The starting design is a 122-residue nanobody (VHH) directed at a SnoaL-like domain-containing protein from Gammaproteobacteria.

Target sequence: MHQLEPAIAQFIQAHNRHDTATLVSFFDPEAVVLAQGQIWVGHAAIWCWQQQQPVNHRLEITAVRRHFGEFYLQTRWHSAANDADDCQYVFALQDGKISRLIVQTKSQTR

Starting design: QVQLVESGGGLVQAGGSLRLSCAASGRTDSISQMGWFRQAPGKERDIVAAISSDTGVTYYADSVKGRFTISRDNAKNTVYLQMNSLKPEDTAVYYCNAVYYDDDLGYYYDSWGQGTQVTVSS

Predicted complex (target, then binder):
């Protein structure tokens, strides 16, 4: 059982339902996503980032820890093709909204 | 499965208005989000507007914000796109999209309509 801050729990739920309109609403208007060596700033860019993700996948949280005020989620991506891949999501929150999200695949998390 | 049928496209002069409709049928209780995308010749299909089935939260592309309004009629499983202050650059084929849960495969998938042409003349 993983206890999550509300914004993070809601992000995971919206992500796994592929509810992109709701997902974007959990980010600050100036929030930043860093993933795959790229940076997405603000709601329009974050919409595009989420749309690049396959609709037919879901995230499973396997571990959660907090470090210096940030939330480190170990996750596993499951796809309809029975692929699975591990990655880490690092959330920073401000006033109950996501201000920064870093997504690192296992090849980048060394 | 979810099937989508668009209607309401046509030819309109700049500054005019159109209202697009998208009727959903099939497993409509499994839909998490509906939206409108558009594709001009030689360009990629781009988001126009979306609305969450769960929360009612809406999203608009910057290029249409303040001019277009997405809404839904829950009783008829229909979403609408009210397009006001139309510009020639709004000319495109408009596609309805639904994201729905497939019980057999255990994941969410997209469904798309056939598209409806909107042409905005100068």
């Amino acid at each position: 059982m993983h206890q999550l801050e509300p914004a993070i729990a809601q992000f995971i739920q919206a992500h796994n339902r592929h509810d992109t309109a709701t997902l974007v609403s959990f980010f600050d208007p100036e929030a930043v996503v860093l993933a795959q060596g790229q940076i997405w700033v603000g709601h329009a860019a974050i919409w595009c980032w989420q749309q690049q993700q396959p609709v037919n996948h879901r995230l499973e949280i396997t571990a959660v820890r907090r470090h210096f005020g940030e939330f480190y989620l170990q996750t596993r991506w499951h796809s309809a093709a029975n692929d699975a891949d591990d990655c880490q999501y690092v959330f920073a929150l401000q006033d109950g909204k996501i201000s920064r999200l870093i997504v690192q695949t296992k090849s980048q998390t060394r | 499965q979810v099937q989508l049928v668009e209607s309401g496209g046509g030819l309109v002069q700049a500054g005019g208005s159109l209202r697009l409709s998208c009727a959903a049928s099939g497993r409509t209780d499994s839909i998490s989000q509906m939206g409108w995308f558009r594709q001009a010749p030689g360009k990629e299909r781009d988001i126009v507007a979306a609305i969450s089935s769960d929360t009612g939260v809406t999203y608009y592309a910057d290029s249409v914000k303040g001019r277009f309004t997405i809404s839904r009629d829950n009783a008829k499983n229909t979403v609408y796109l009210q397009m006001n202050s139309l510009k020639p650059e709004d000319t495109a084929v408009y596609y309805c999209n639904a994201v729905y849960y497939d019980d057999d495969l255990g994941y969410y998938y997209d469904s798309w309509g056939q598209g409806t042409q909107v042409t905005v003349s100068s």

Residues are numbered sequentially along each chain, not by an antibody scheme. All structures and effects described here are computed, with predicted complexes judged at their interface, and none is measured.

The binder's CDR1 hydrogen-bonds to the target's backbone through Ser32 and Gln33. In CDR2, Ser52, Asp54 and Thr55 meet target Arg17, Asp19 and Thr22, and Val57 rests on Thr22. Binder Ala50, Tyr59 and framework Ile47 gather around target Trp47. In CDR3, Tyr107 and Tyr109 lie against target Asn56, while Tyr108 packs against Asn16 and hydrogen-bonds to Arg17. Each candidate is made from the running best and compared with it.

## Candidate 1: Q33S/Y107I

Binder Gln33 hydrogen-bonds to the backbone of target Thr20 and Ala21. Binder Tyr107 covers target Asn56, His57, Ser79 and Ala80 and bonds to the Ser79 backbone. The bottom line on Q33S/Y107I is much poorer predicted binding. No reliable complex emerges. Serine may be too short and isoleucine too small to keep these contacts, but the two effects cannot be separated.

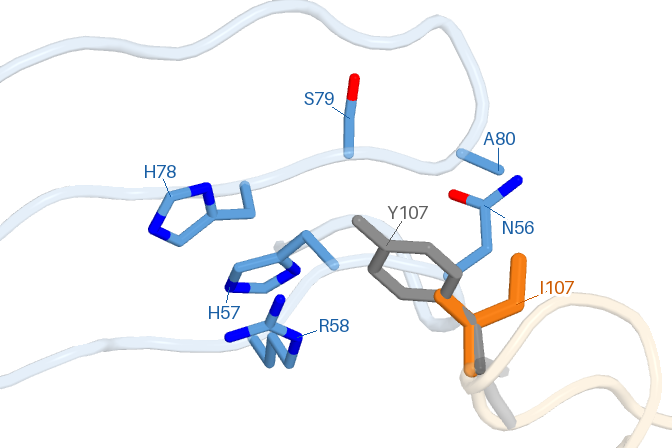
Y107I laid onto the earlier design's pose near target Asn56, His57, Arg58, His78, Ser79 and Ala80, with the old side chain gray, the new one orange and target residues blue. Throughout, dashed lines are the polar contacts of just the one model drawn; the description keeps to bonds found in a majority of the models.

## Candidate 2: Y59F

Tyr59, in the binder's CDR2, rests against the target's helical residues Ala21 and Trp47. For binding to the target, Y59F is predicted to be beneficial. Phe59 keeps both contacts and adds Val24 and Ala44. Without its hydroxyl, the ring probably settles more easily into this nonpolar patch. The candidate becomes the running best.

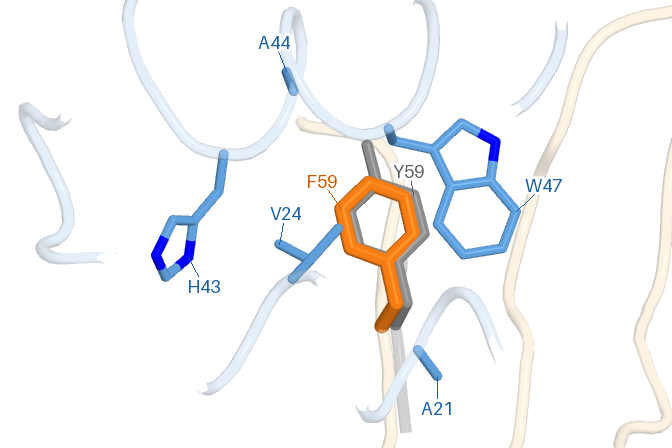
Y59F beside target Ala21, Val24, His43, Ala44 and Trp47.

## Candidate 3: S32L/Y109H

Binder Ser32 sits against target Arg17 and hydrogen-bonds to its backbone, while binder Tyr109 touches target Asn56. One would expect the S32L/Y109H variant to bind far more weakly than the running best. Its placement on the target becomes uncertain. Leucine has no hydroxyl and may crowd Arg17, although the histidine could also contribute.

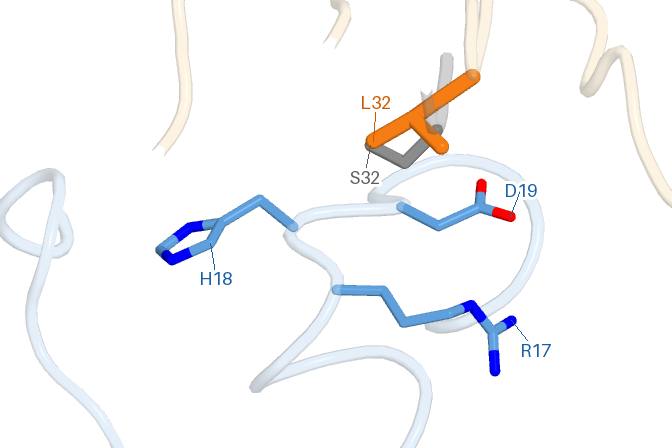
S32L beside target Arg17, His18 and Asp19.

## Candidate 4: F59Y/D110Q

These swaps restore the hydroxyl to binder Phe59, which lies on target Ala21, Val24, Ala44 and Trp47, and neutralize CDR3 Asp110, which grazes target Val55. Following F59Y/D110Q, the binder is predicted to bind much less tightly. Gln110 packs against Val55, but Tyr59 loses Ala44, and binder Tyr108 loses its hydrogen bond to Arg17. Undoing Y59F plausibly explains part of the drop, and the share due to D110Q is unknown.

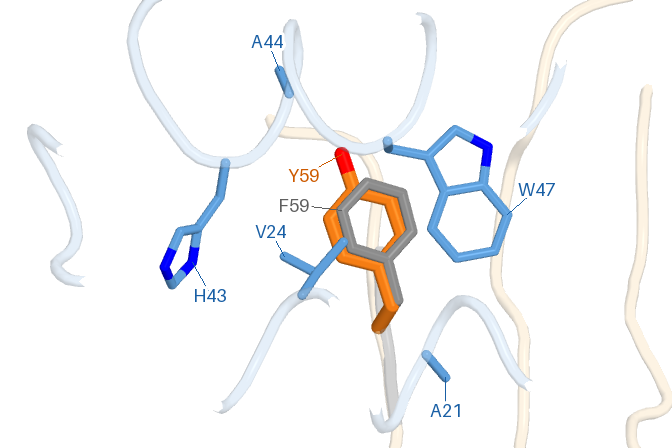
F59Y beside target Ala21, Val24, His43, Ala44 and Trp47.

## Candidate 5: A50S/V99I

Binder Ala50 sets its methyl group against target Trp47, and Val99, in CDR3, only brushes target Arg17 and His18. Within the binder, the A50S/V99I change sharply decreases predicted affinity. The model finds no dependable arrangement for the pair of proteins. A hydroxyl may be unwelcome against the tryptophan, or isoleucine may fit poorly at position 99.

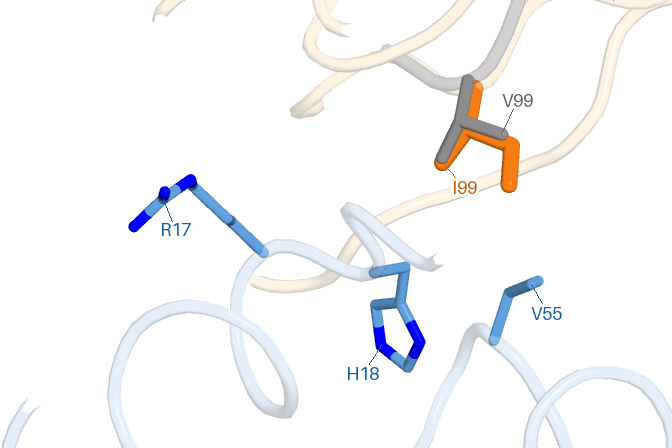
V99I near target Arg17, His18 and Val55.

## Candidate 6: S32I/T55R

Binder Ser32 bonds to the backbone of target Arg17, and binder Thr55 both touches and hydrogen-bonds to target Thr22. Predicted affinity after S32I/T55R is greatly reduced, and no convincing complex forms. Both swaps replace a small hydroxyl-bearing side chain with a larger one, so either could disrupt a close polar fit.

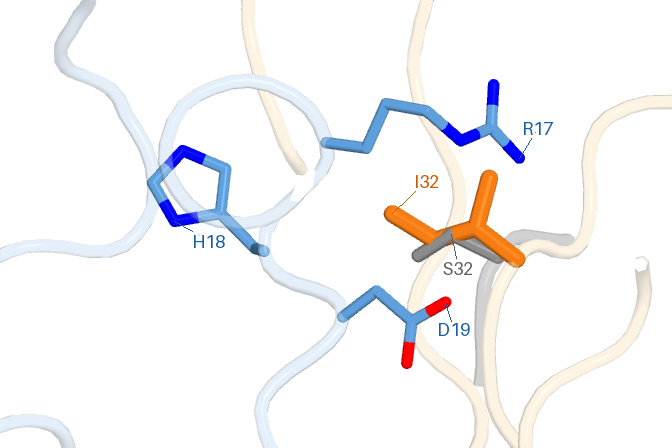
S32I laid onto the earlier design's pose near target Arg17, His18 and Asp19.

## Candidate 7: Y107Q

Binder Tyr107 spans the target's loop residues Asn56 and Ala80 and strand residues His57 and Ser79. The bottom line on Y107Q is poorer predicted binding. Gln107 retains only Asn56. Elsewhere, binder Ser32 stops packing against Arg17, and Tyr108 loses its Asn16 contact and its bond to Arg17. A broad ring at position 107 appears to cover this surface, and steady nearby contacts, better than a slim, flexible chain does.

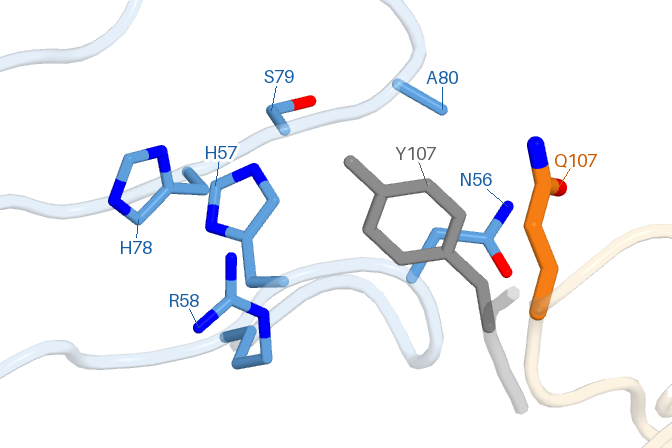
Y107Q beside target Asn56, His57, Arg58, His78, Ser79 and Ala80.

## Candidate 8: S52D

Ser52, in the binder's CDR2, hydrogen-bonds to target Asp19 and Thr22. For binding to the target, S52D is predicted to be highly detrimental. The binder no longer has a well-defined position. The likely reason is that the swap removes a hydrogen-bond donor and puts a negative charge next to Asp19.

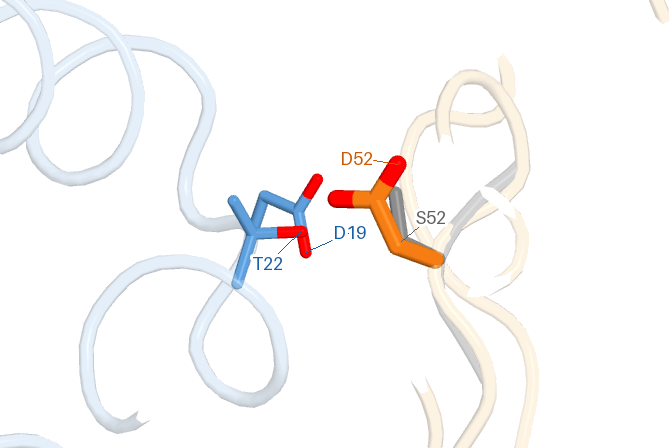
S52D laid onto the earlier design's pose near target Asp19 and Thr22.

## Candidate 9: A50F

Binder Ala50 touches target Trp47, as do binder Ile47 and Phe59. One would expect the A50F variant to bind far more weakly than the running best. No trustworthy complex is obtained. Aromatic rings often pack well against tryptophan, but this spot probably lacks room for another.

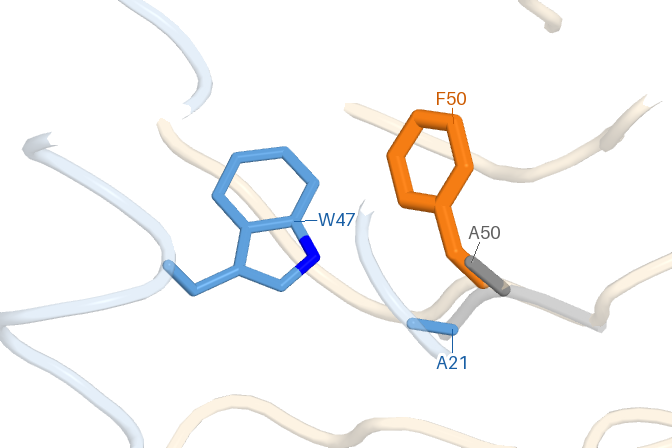
A50F beside target Ala21 and Trp47.

## Candidate 10: I31E/D54T

Ile31, in the binder's CDR1, has no lasting target contact. Binder Asp54 forms a salt bridge with target Arg17 but also lies near the like-charged Asp19. Following I31E/D54T, the binder is predicted to bind about as tightly as the running best, which stays in place.

Glu31 also makes no steady contact, and Thr54 only skims Arg17 and Asp19. Binder Ser32 loses its packing against Arg17, and Tyr107 loses His57 and its bond to Ser79. Relief from charge repulsion may offset these losses and that of the salt bridge.

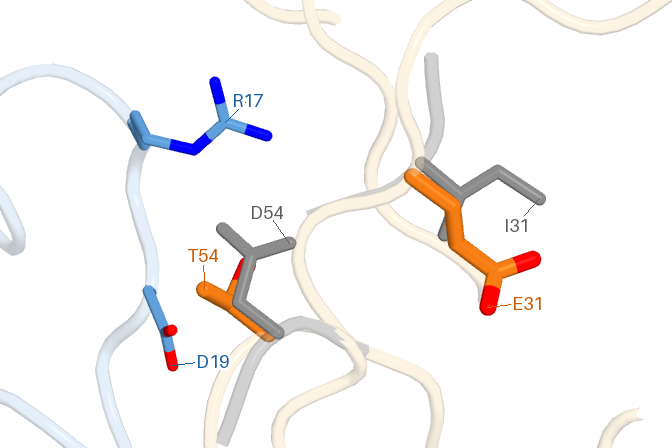
D54T and I31E, with target Arg17 and Asp19.

## Candidate 11: Y107W

Binder Tyr107 lies across target Asn56, His57, Ser79 and Ala80, with a hydrogen bond to the Ser79 backbone. Within the binder, the Y107W change increases predicted affinity. Trp107 keeps the packing and extends it to the strand residues Arg58 and His78. The hydrogen bond disappears, as does binder Tyr109's contact with Asn56, so wider aromatic coverage seems to be worth more than both. This candidate becomes the running best.

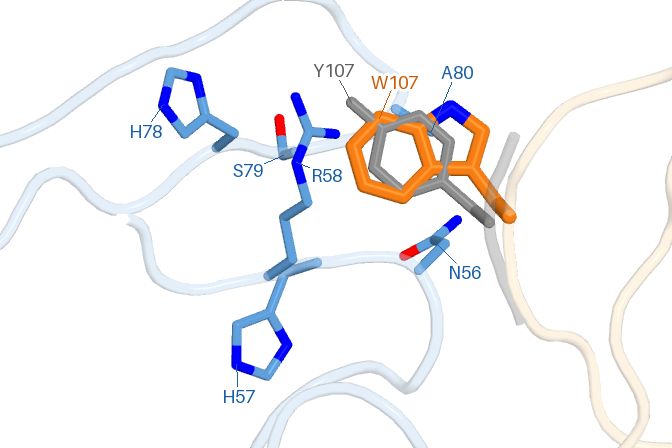
Y107W beside target Asn56, His57, Arg58, His78, Ser79 and Ala80.

## Candidate 12: A50I/V99A

Binder Ala50 meets target Trp47, and binder Val99 now lightly touches target His18 and Val55. Predicted affinity after A50I/V99A is greatly reduced, with no credible placement of the binder. Like serine and phenylalanine, isoleucine is larger than alanine, which fits the idea of a tight space at position 50. V99A may also play a part.

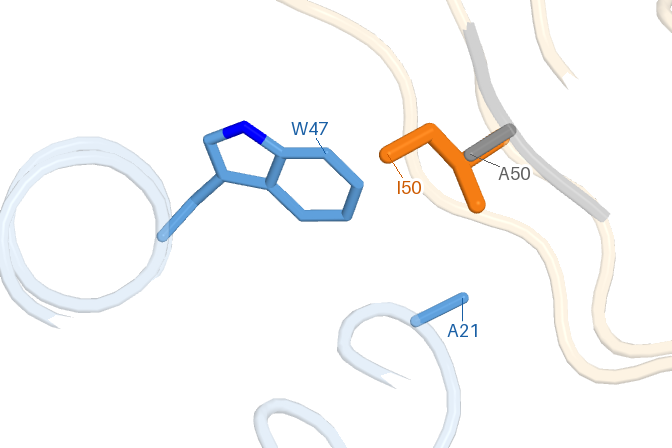
A50I laid onto the earlier design's pose near target Ala21 and Trp47.

## Candidate 13: D54T/V99N

Binder Asp54 still pairs with target Arg17 while lying near Asp19, and binder Val99 makes only glancing contact with His18 and Val55. The bottom line on D54T/V99N is improved predicted binding, and both swaps enter the running best.

Thr54 packs against Arg17. Asn99 packs against His18 and hydrogen-bonds to its backbone, which a valine side chain cannot do. Binder Gln33 also gains packing against Asp19 and Thr20. Since D54T made little difference alongside I31E, the asparagine is a plausible source of the gain, but neither swap is tested alone.

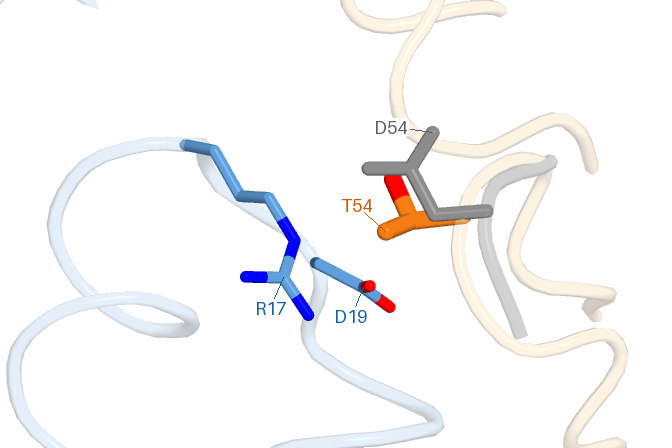
D54T beside target Arg17 and Asp19.

## Candidate 14: S32R/F59L

Binder Ser32 holds the backbone of target Arg17, and binder Phe59 now contacts target Ala21, Val24, His43, Ala44 and Trp47. For binding to the target, S32R/F59L is predicted to be strongly detrimental. The complex cannot be modelled with confidence. Arg32 would bring bulk and positive charge up against Arg17, and leucine may not fill the ring's space. Either could be responsible.

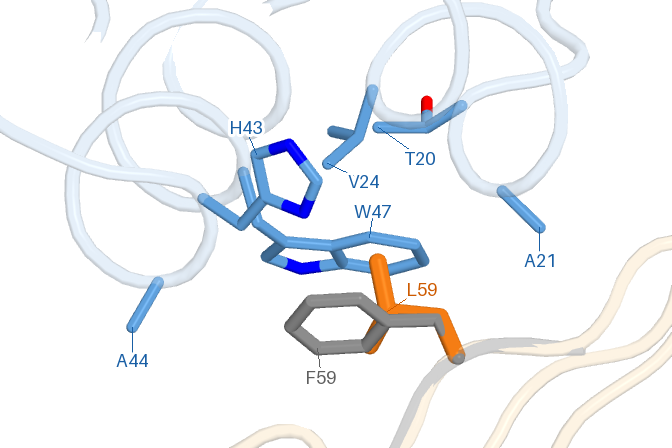
F59L laid onto the earlier design's pose near target Thr20, Ala21, Val24, His43, Ala44 and Trp47.

## Candidate 15: S32F/Y108V

Binder Ser32 and Tyr108 both lie against target Arg17, and the tyrosine also covers Asn16 and His18. One would expect the S32F/Y108V variant to bind far more weakly than the running best. No clear binding arrangement remains. Phenylalanine may be too large for the serine's place, and valine too short to reach the tyrosine's partners.

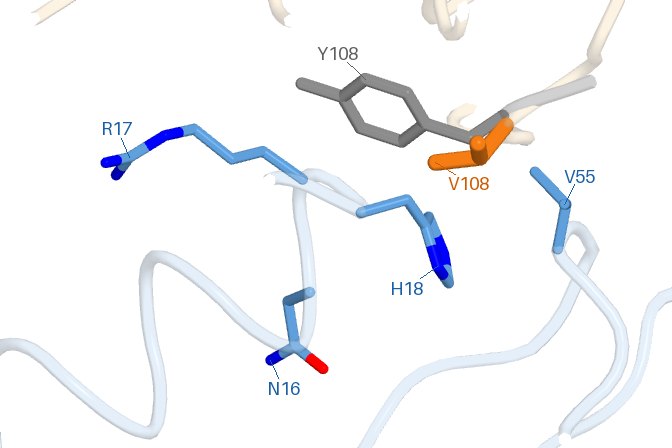
Y108V laid onto the earlier design's pose near target Asn16, Arg17, His18 and Val55.

## Candidate 16: Q33M

Binder Gln33 packs against target Asp19 and Thr20 and hydrogen-bonds to the backbone of Thr20 and Ala21. Following Q33M, the binder is predicted to bind much less tightly, and its position on the target is unresolved. Methionine is similar in length but lacks the amide, so the hydrogen bonds are probably what matters. The same reading fits the candidate carrying the much shorter serine.

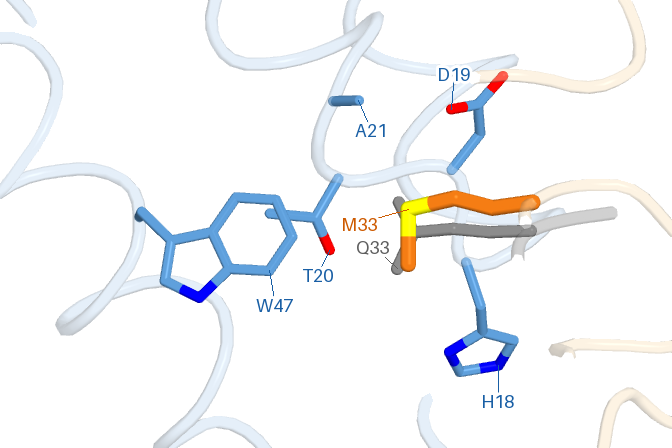
Q33M beside target His18, Asp19, Thr20, Ala21 and Trp47.

## The resulting design

The best design overall is candidate 13, which carries D54T/Y59F/V99N/Y107W. It has a confidently modelled interface and is predicted to bind far better than the starting design.

Final design: QVQLVESGGGLVQAGGSLRLSCAASGRTDSISQMGWFRQAPGKERDIVAAISSTTGVTFYADSVKGRFTISRDNAKNTVYLQMNSLKPEDTAVYYCNANYYDDDLGWYYDSWGQGTQVTVSS

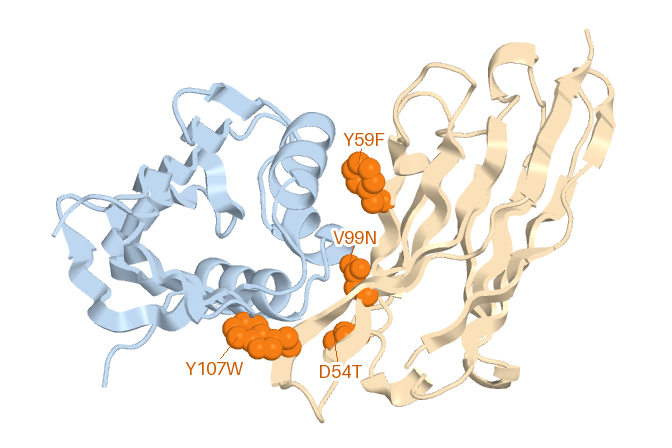
The whole final complex, with the target pale blue, the binder pale orange and the side chains that differ from the start as orange spheres.

## What this target wants

Along the target's stretch from Arg17 to Thr22, the predictions favor closely fitting polar side chains. Binder Gln33 and Ser52 have the clearest support. Ser32, Thr55 and Asn99 also supply hydrogen bonds, and Thr54 can replace the salt-bridging aspartate, though these positions are only varied in paired swaps.

On either side of this stretch, the predictions favor aromatic packing. Phenylalanine at binder position 59 suits the nonpolar patch around target Trp47, with a small alanine at 50. Tryptophan at 107 covers the surface around target His57 and Ser79, and Tyr108 lies over Asn16, Arg17 and His18.

The predictions argue against enlarging binder position 50, putting an acid at 52, removing the amide at 33, adding a hydroxyl to the ring at 59 or giving up the ring at 107. Bulky side chains at 32 also look best avoided, since every candidate with one fares much worse, although each carries a second swap.